# Minibinder design against a DUF559 domain

A strand proline, flanked by arginines on one side and a stretch of loop backbone on the other, marks the site on this target, a DUF559 domain-containing protein from Hyphomicrobiales.

Target sequence: MPHSNITPKTRERARKLRTELTRAEAKMWNLLRDFRPRGARFRRETPIGPYIADFAWLSKKVVIEVDGDSHETVAGRAHDNVRDAWMKDQGYTVLRFDNSDLIDAEDHVFLEIEKAISTYLDDH

Starting minibinder, 65 residues: SRRKEEFLRKAREILEEAGVDAERAFLVLRDDELDEEDLEAYLAVNVDEETKARIVKAWREYKAQ

A model of the two together, with the target as the first chain:
Amino acid sequence: MPHSNITPKTRERARKLRTELTRAEAKMWNLLRDFRPRGARFRRETPIGPYIADFAWLSKKVVIEVDGDSHETVAGRAHDNVRDAWMKDQGYTVLRFDNSDLIDAEDHVFLEIEKAISTYLDDH
Amino acid sequence: SRRKEEFLRKAREILEEAGVDAERAFLVLRDDELDEEDLEAYLAVNVDEETKARIVKAWREYKAQ
């Protein structure tokens, strides 16, 4: 006999993980928009070859990914490695951040991104 | 706008002739803030050179109006 208690609990966990990833992606988007006055042109959910990047500055070939819990599995890491290798072979710089980095350490995320793109930003 | 819809129709036709998924490309092509540098960067990794040239030409005609 099926026990629906396990299924509803699993479904609720999946919704919570998706909600947390969406919040981290929103934080990243707001952070990236702070670079727009300095010349940055990031787009969300950008197709690049066979993949869709979370965020991309196409003309400078910069990709930013926000990872949820699923990327901590062996299978998730293997898929990320193949994808990252392909993008790097095409000349892309790939920056990858965990969901928790955006929630708990946003200032460090900002500094790491700024360091990586500083040569493309408008001079002062 | 009607001119943007005409560009998107031309782009869809060109993409479909090249066997490229137009709905996927429209994630980029519908962006009102898209400039030519970003358009060319997107197309360089997603379509061949002939298809790129045709879409860039259609985009330039749309922007010149």
């Amino acid at each position: 006999m099926p026990h629906s208690n396990i299924t509803p609990k699993t479904r609720e966990r999946a919704r919570k993980l998706r909600t947390e990833l969406t919040r981290a992606e929103a934080k990243m988007w707001n952070l990236l928009r702070d670079f727009r006055p300095r010349g940055a042109r990031f787009r969300r959910e950008t197709p690049i070859g066979p993949y869709i990047a979370d965020f991309a500055w196409l003309s400078k070939k910069v990709v930013i990914e926000v990872d949820g819990d699923s990327h901590e599995t062996v299978a998730g890491r293997a898929h990320d490695n193949v994808r990252d290798a392909w993008m790097k072979d095409q000349g892309y710089t790939v920056l990858r951040f965990d969901n928790s980095d955006l929630i708990d350490a946003e200032d460090h995320v900002f500094l790491e991104i700024e360091k990586a793109i500083s040569t493309y930003l408008d001079d002062h | 706008s009607r001119r943007k819809e005409e560009f998107l129709r031309k782009a869809r036709e060109i993409l479909e002739e090249a066997g490229v998924d137009a709905e996927r490309a429209f994630l980029v092509l519908r962006d009102d803030e898209l400039d030519e540098e970003d358009l060319e960067a997107y197309l360089a990794v997603n379509v061949d050179e002939e298809t790129k040239a045709r879409i860039v030409k259609a985009w330039r005609e749309y922007k010149a109006q």

All structures and binding effects described here were predicted by computer, and none was measured.

In the starting model, the binder's second and third helices met the target's Pro47, and the third also reached Leu58 and Ser59. Acidic binder residues faced the target's Arg36, Arg41 and Arg43. Each mutant was built on and compared with the incumbent, the best design up to that point. Changed residues always belong to the binder.

## 1. Glu37→Gln

Glu37, in the third helix, lay against the target's Ser59. Removing its charge left predicted affinity about the same, and the starting design stayed the incumbent.

Gln37 only grazed the serine. Elsewhere, the binder's Asp38 lost its salt bridge to the target's Arg43, while its Val45 settled against the target's Gln90. Gains and losses may have cancelled, and the charge at position 37 appeared dispensable.

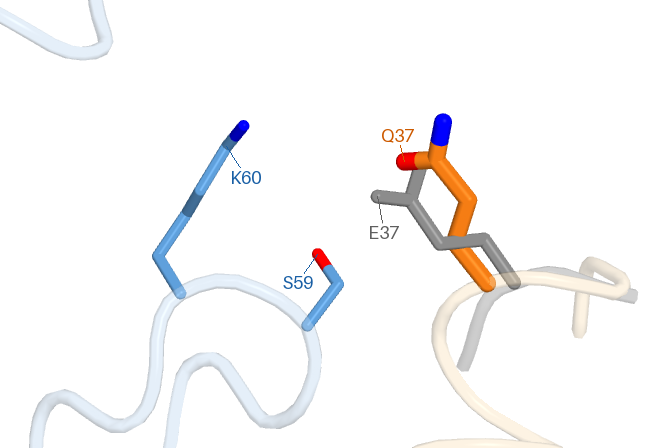
Glu37→Gln near the target's Ser59 and Lys60, with the old side chain gray, the new one orange and target residues blue. Each close-up shows one of several predicted models, with close polar atoms joined by dashes; only those that persist from model to model count as bonds in the text.

## 2. Glu37→Asp/Val45→Ile

Glu37 rested on the target's Ser59, and Val45, farther along the same helix, just reached the target's Ile48, Gly49, Gln90 and Tyr92. Predicted affinity increased, and both changes were carried forward.

Asp37 hardly met the serine, but Ile45 packed against the target's Ile48, Trp86 and Gln90. Its extra carbon plausibly filled a largely nonpolar space that valine could not, although the two changes were not separated.

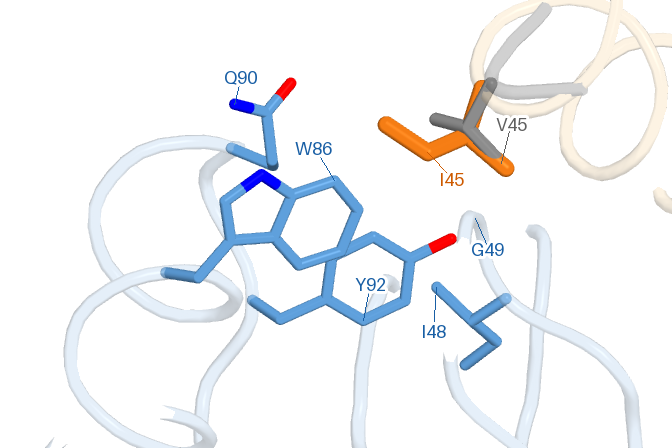
Val45→Ile among the target's Ile48, Gly49, Trp86, Gln90 and Tyr92.

## 3. Asp31→Trp/Asp38→Val

Asp31, in the loop between the second and third helices, formed a salt bridge with the target's Arg43. Asp38, in the third helix, paired with the target's Arg41 and Arg43 and hydrogen-bonded to Ser59. The mutant scored far below the incumbent and was dropped.

No reliable binding mode emerged. Replacing two carboxylates with hydrophobic groups probably left the arginines short of partners.

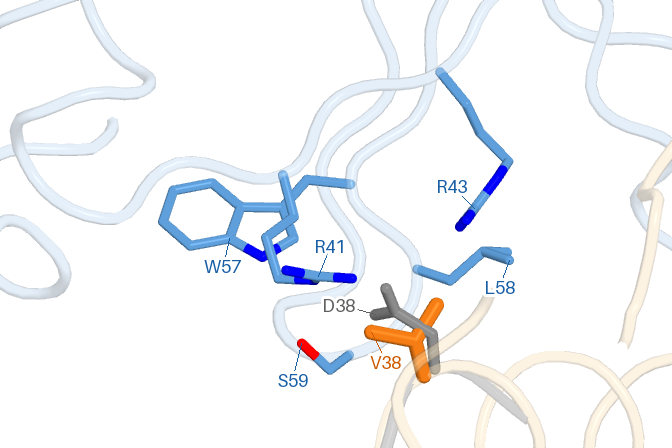
Asp38→Val laid onto the earlier design's pose, near the target's Arg41, Arg43, Leu58 and Ser59.

## 4. Asp31→Thr/Ile45→Ser

Asp31 paired with the target's Arg43, while Ile45 sat against its Ile48, Trp86 and Gln90. The predicted effect was strongly negative, so the incumbent stood.

The mutant could not be placed with confidence. Threonine has no charge to offer arginine, and serine is small and polar for the space beside the tryptophan. Either could have been responsible.

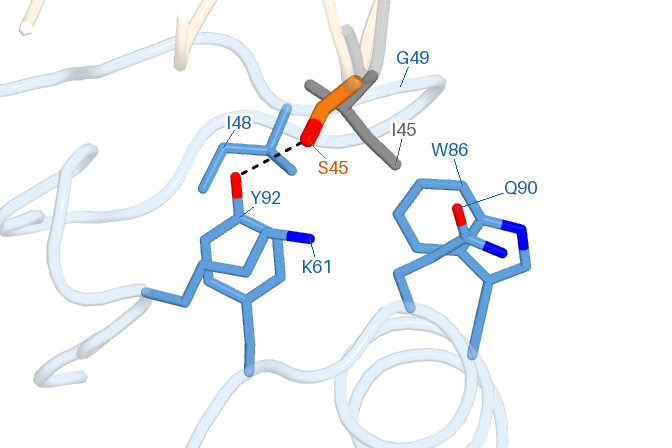
Ile45→Ser with the target's Ile48, Trp86, Gln90 and Tyr92.

## 5. Leu27→Gln/Asp38→Glu

Leu27, in the second helix, touched the target's Pro47, and Asp38 engaged its Arg41, Arg43 and Ser59. This pair was predicted to be advantageous and became the incumbent.

Gln27 merely brushed the target's Glu45 and Pro47. Glu38 kept the Arg43 salt bridge and the Ser59 hydrogen bonds, exchanged the Arg41 salt bridge for packing, and added a hydrogen bond to the Leu58 backbone. The binder's Ala41, Tyr42 and Asn46 also gained contacts, though its Val28 left the proline. Glutamate's longer reach may have seated the third helix better, but this mutant alone could not assign the credit.

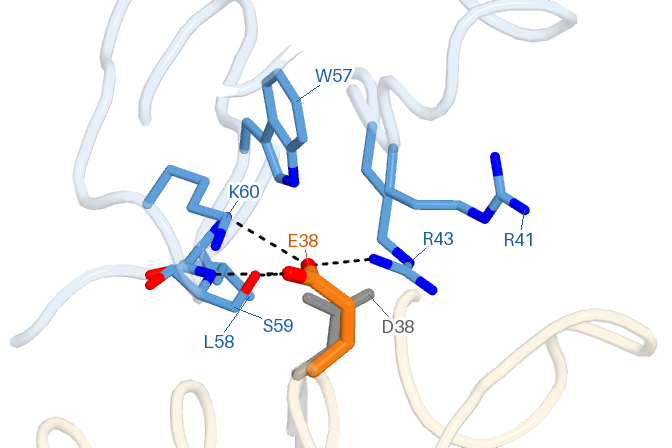
Asp38→Glu beside the target's Arg41, Arg43, Leu58 and Ser59.

## 6. Arg24→Thr/Glu38→Ala

Arg24, in the second helix, lay against the target's Pro47 and Ile52 and hydrogen-bonded to the backbone of Gly49 and Tyr51. Glu38 linked the target's Arg43 with Leu58 and Ser59. Predicted affinity decreased sharply, and neither change was kept.

The modelled placement was uncertain. Shortening both side chains presumably removed hydrogen bonds from two separate parts of the interface.

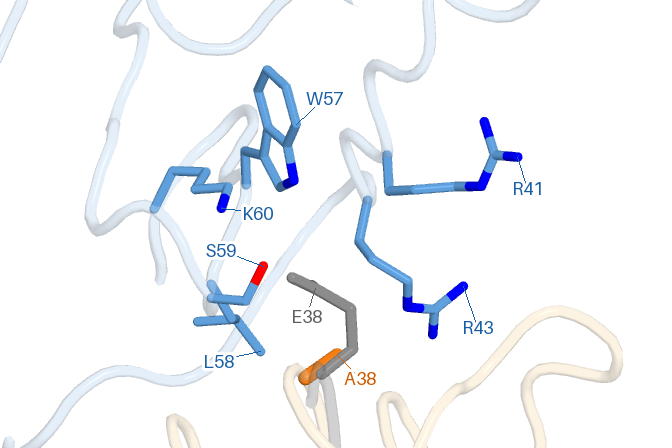
Glu38→Ala with the target's Arg41, Arg43, Leu58 and Ser59.

## 7. Glu38→Asp/Ile45→Val

These changes restored starting residues at Glu38, which contacted the target's Arg41, Arg43, Leu58 and Ser59, and at Ile45, which contacted its Ile48, Trp86 and Gln90. Together they were predicted to be severely damaging and were discarded.

No dependable complex was obtained. Each side chain lost just one carbon, suggesting that reach mattered at one or both positions, perhaps more so with Leu27 already replaced.

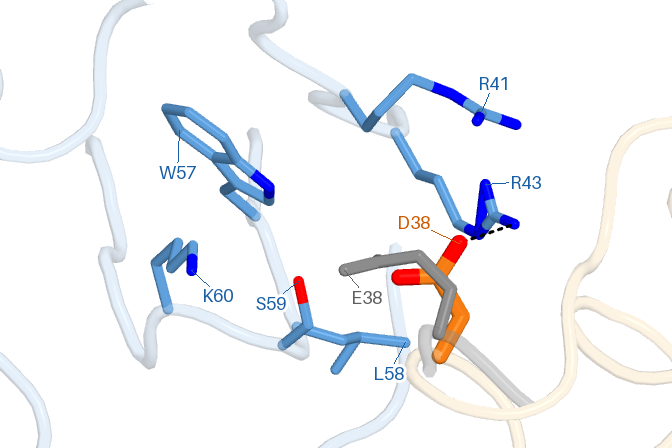
Glu38→Asp near the target's Arg41, Arg43, Leu58 and Ser59.

## 8. Leu34→Gln/Asn46→Trp

Leu34, in the binder's loop, skimmed the target's Arg43. Asn46, in the third helix, hydrogen-bonded to the target backbone at Pro47 and Gly49. The incumbent remained, as this mutant scored far below it.

Its position on the target was unresolved. A bulky indole would struggle to reproduce the close bonds of a small amide, though losing the leucine might also have disturbed the binder's loop.

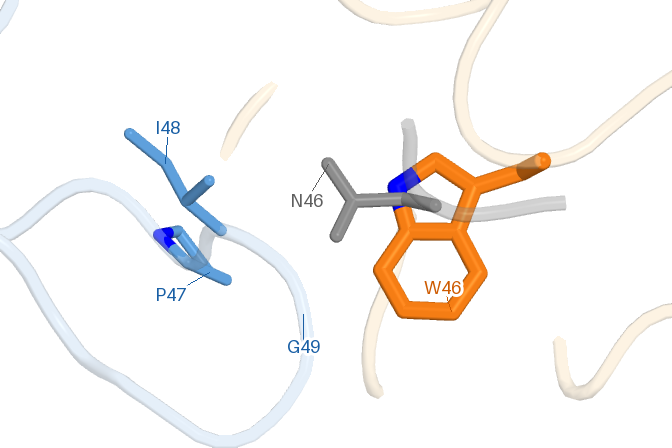
Asn46→Trp beside the target's Pro47, Ile48 and Gly49.

## 9. Leu34→Gln/Glu38→Ile

Leu34 lay at the fringe of the target's Arg43, whereas Glu38 formed a salt bridge with it and bonded to Leu58 and Ser59. A large decrease in predicted affinity ruled the pair out.

There was no trustworthy model of the complex. Isoleucine can make none of glutamate's polar contacts, which is the likelier cause, but the change at position 34 was never tested alone.

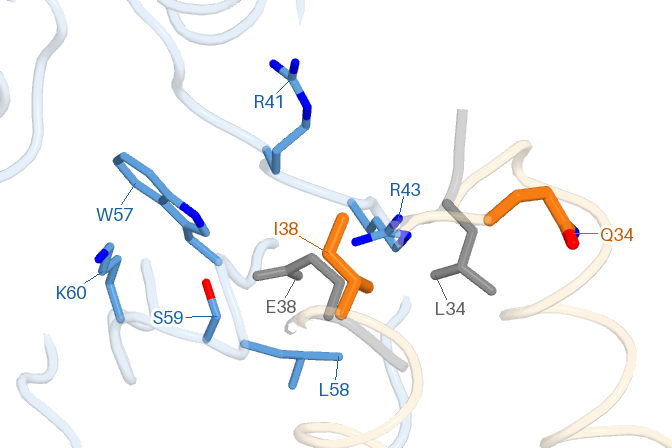
Glu38→Ile and Leu34→Gln laid onto the earlier design's pose, near the target's Arg41, Arg43, Leu58 and Ser59.

## 10. Gln27→Thr

Gln27 made only marginal contact with the target's Glu45 and Pro47. The predicted effect of threonine was positive, and the mutant took over as incumbent.

Thr27 touched just the proline, and lightly, so the contacts did not explain the gain. A shorter side chain may simply have been easier to accommodate at this edge.

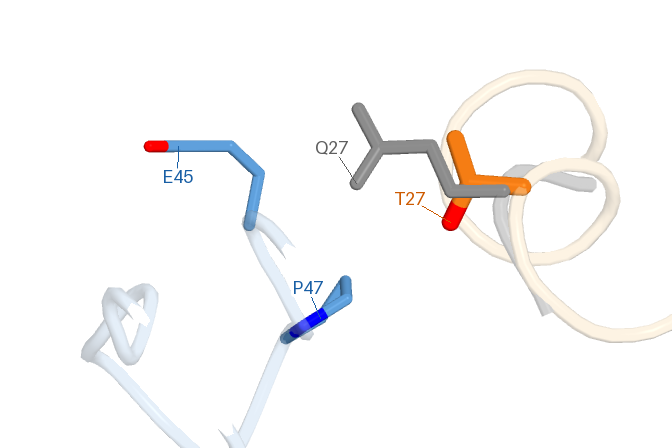
Gln27→Thr near the target's Glu45 and Pro47.

## 11. Arg24→Glu/Tyr42→Leu

Arg24 covered the target's Pro47 and bonded to the backbone of Gly49 and Tyr51. Tyr42, in the third helix, rested on the target's Pro47 and Leu58. Predicted affinity fell steeply, and both changes were rejected.

Glu24 packed against Pro47 and Ile52 but lost the hydrogen bonds, as expected when a carboxylate replaces a donor facing backbone carbonyls. Leu42 kept the tyrosine's partners, while the binder's Glu38 lost some of its own contacts. The contacts pointed toward position 24, without excluding a cost for removing the aromatic ring.

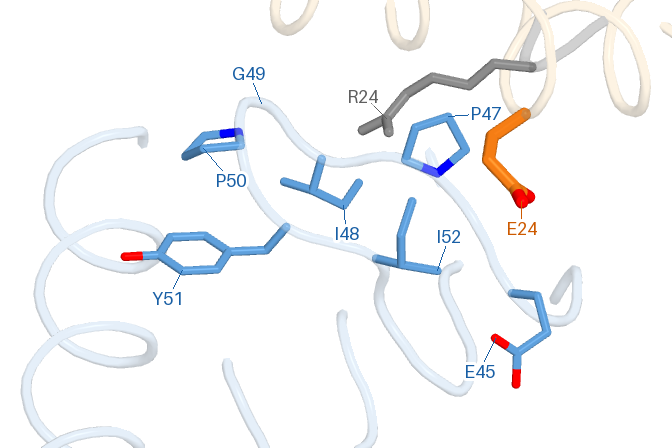
Arg24→Glu along the target's Pro47, Gly49, Tyr51 and Ile52.

## 12. Glu38→Asp

Glu38 packed against the target's Arg41, Arg43, Leu58 and Ser59, with a salt bridge to Arg43 and hydrogen bonds to the last two. Shortened on its own, it gave a design that scored far below the incumbent and was not retained.

Asp38 kept the salt bridge and a bond to the serine side chain, but lost the packing and the backbone bonds. The binder's Ala41 also came away from Ser59. Charge alone was apparently insufficient, which supported a role for glutamate in mutant 5.

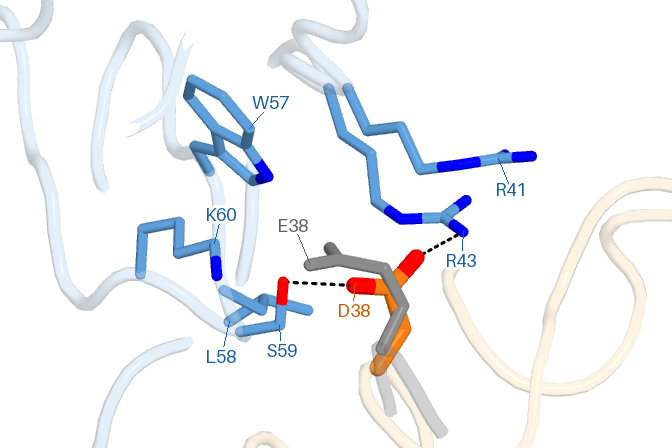
Glu38→Asp with the target's Arg41, Arg43, Leu58 and Ser59.

## 13. Asp31→Asn

Asp31 supplied the loop's salt bridge to the target's Arg43. Its neutral counterpart was predicted to be highly damaging, and aspartate stayed.

No convincing binding mode remained. Since asparagine is nearly the same size and shape, the missing charge was the probable cause. That loss may also have contributed in mutants 3 and 4.

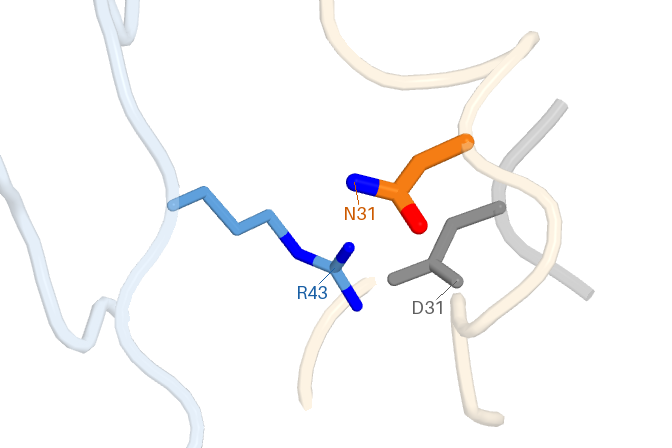
Asp31→Asn facing the target's Arg43.

## 14. Tyr42→Phe/Glu49→Pro

Tyr42 lay against the target's Pro47 and Leu58, while Glu49, in the binder's fourth helix, had no consistent contact with the target. The mutant scored above the incumbent and replaced it.

Phe42 kept the same partners, and Pro49 likewise made no stable contact. Dropping the hydroxyl may have suited the nonpolar patch, or proline may have stiffened the start of its helix. The contacts could not distinguish these explanations.

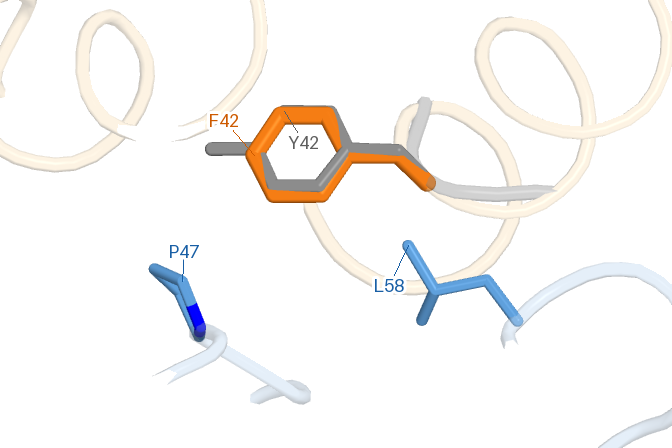
Tyr42→Phe against the target's Pro47 and Leu58.

## 15. Glu38→Asp

In the updated incumbent, Glu38 still paired with the target's Arg43, packed against Arg41, and bonded to Leu58 and Ser59. Predicted affinity decreased with aspartate, though less steeply than in mutant 12, and glutamate was kept.

Asp38 formed salt bridges with both arginines and held on to Ser59, but lost Leu58. The binder's Ala41 again parted from the serine. An added ion pair evidently did not make up for the shorter reach.

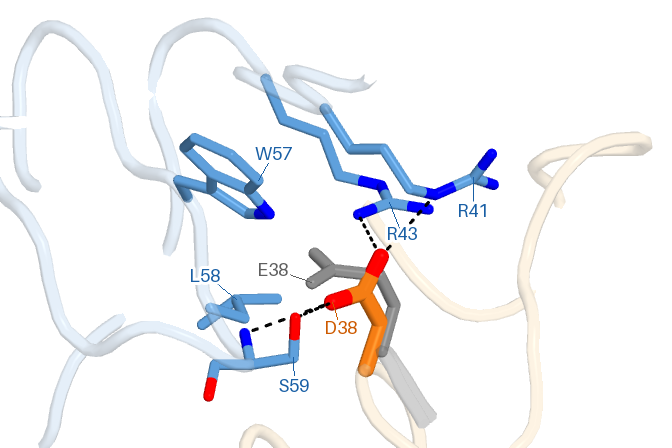
Glu38→Asp among the target's Arg41, Arg43, Trp57, Leu58 and Ser59.

## 16. Glu33→Asp/Asn46→Arg

Glu33, in the binder's loop, formed a salt bridge with the target's Arg36. Asn46 touched the target's Pro47 and bonded to the backbone there and at Gly49. The predicted effect was heavily negative, leaving the incumbent in place.

The mutant had no well-defined position on the target. Aspartate may have fallen short of Arg36, or arginine may have been too long for the asparagine's niche.

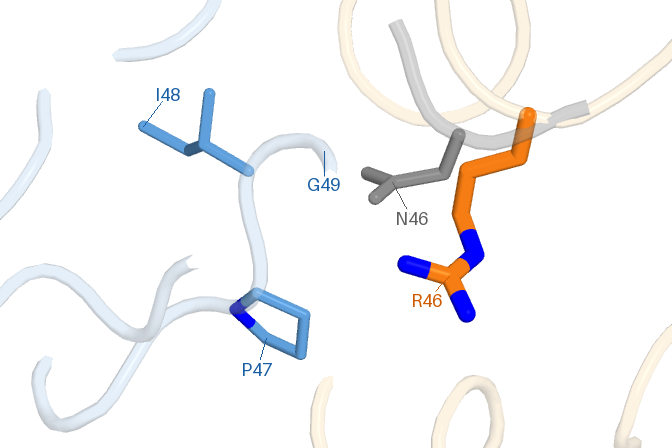
Asn46→Arg next to the target's Pro47, Ile48 and Gly49.

## The final design and what the target wants

Mutant 14 was the best overall, scoring far above the start with a confidently predicted interface. It carried Leu27→Thr/Glu37→Asp/Asp38→Glu/Tyr42→Phe/Val45→Ile/Glu49→Pro.

Final sequence: SRRKEEFLRKAREILEEAGVDAERAFTVLRDDELDEDELEAFLAINVDPETKARIVKAWREYKAQ

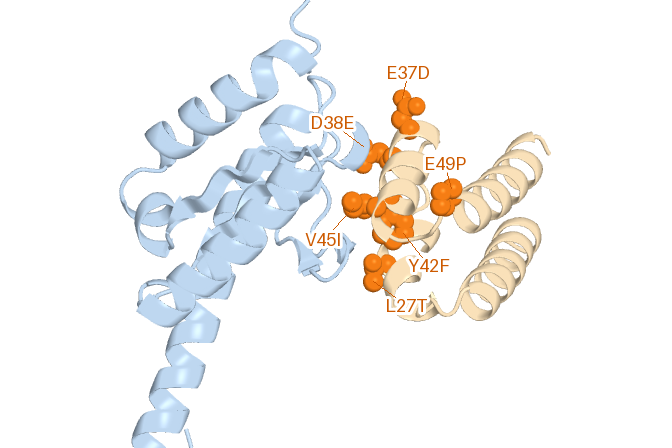
The whole final complex, with the target pale blue, the binder pale orange and side chains that differ from the start as orange spheres.

The predictions most clearly favor two binder carboxylates at the target's Arg43: Asp31, and Glu38, which is long enough to also bond to the backbone of Leu58 and Ser59. Single changes argued against neutralizing the first or shortening the second. They also favored threonine over glutamine at position 27.

The remaining preferences rest on paired changes and are less certain. The models favor the binder's Ile45 against the target's Ile48, Trp86 and Gln90, and an aromatic residue at position 42 over the target's Pro47 and Leu58. The target backbone from Pro47 to Tyr51 appears to want hydrogen-bond donors, a long arginine at binder position 24 and a compact asparagine at 46, while its Arg36 pairs with the binder's Glu33. The predictions advise against short or acidic residues at 24, hydrophobic ones at 31 or 38, smaller ones at 45 and bulky ones at 46.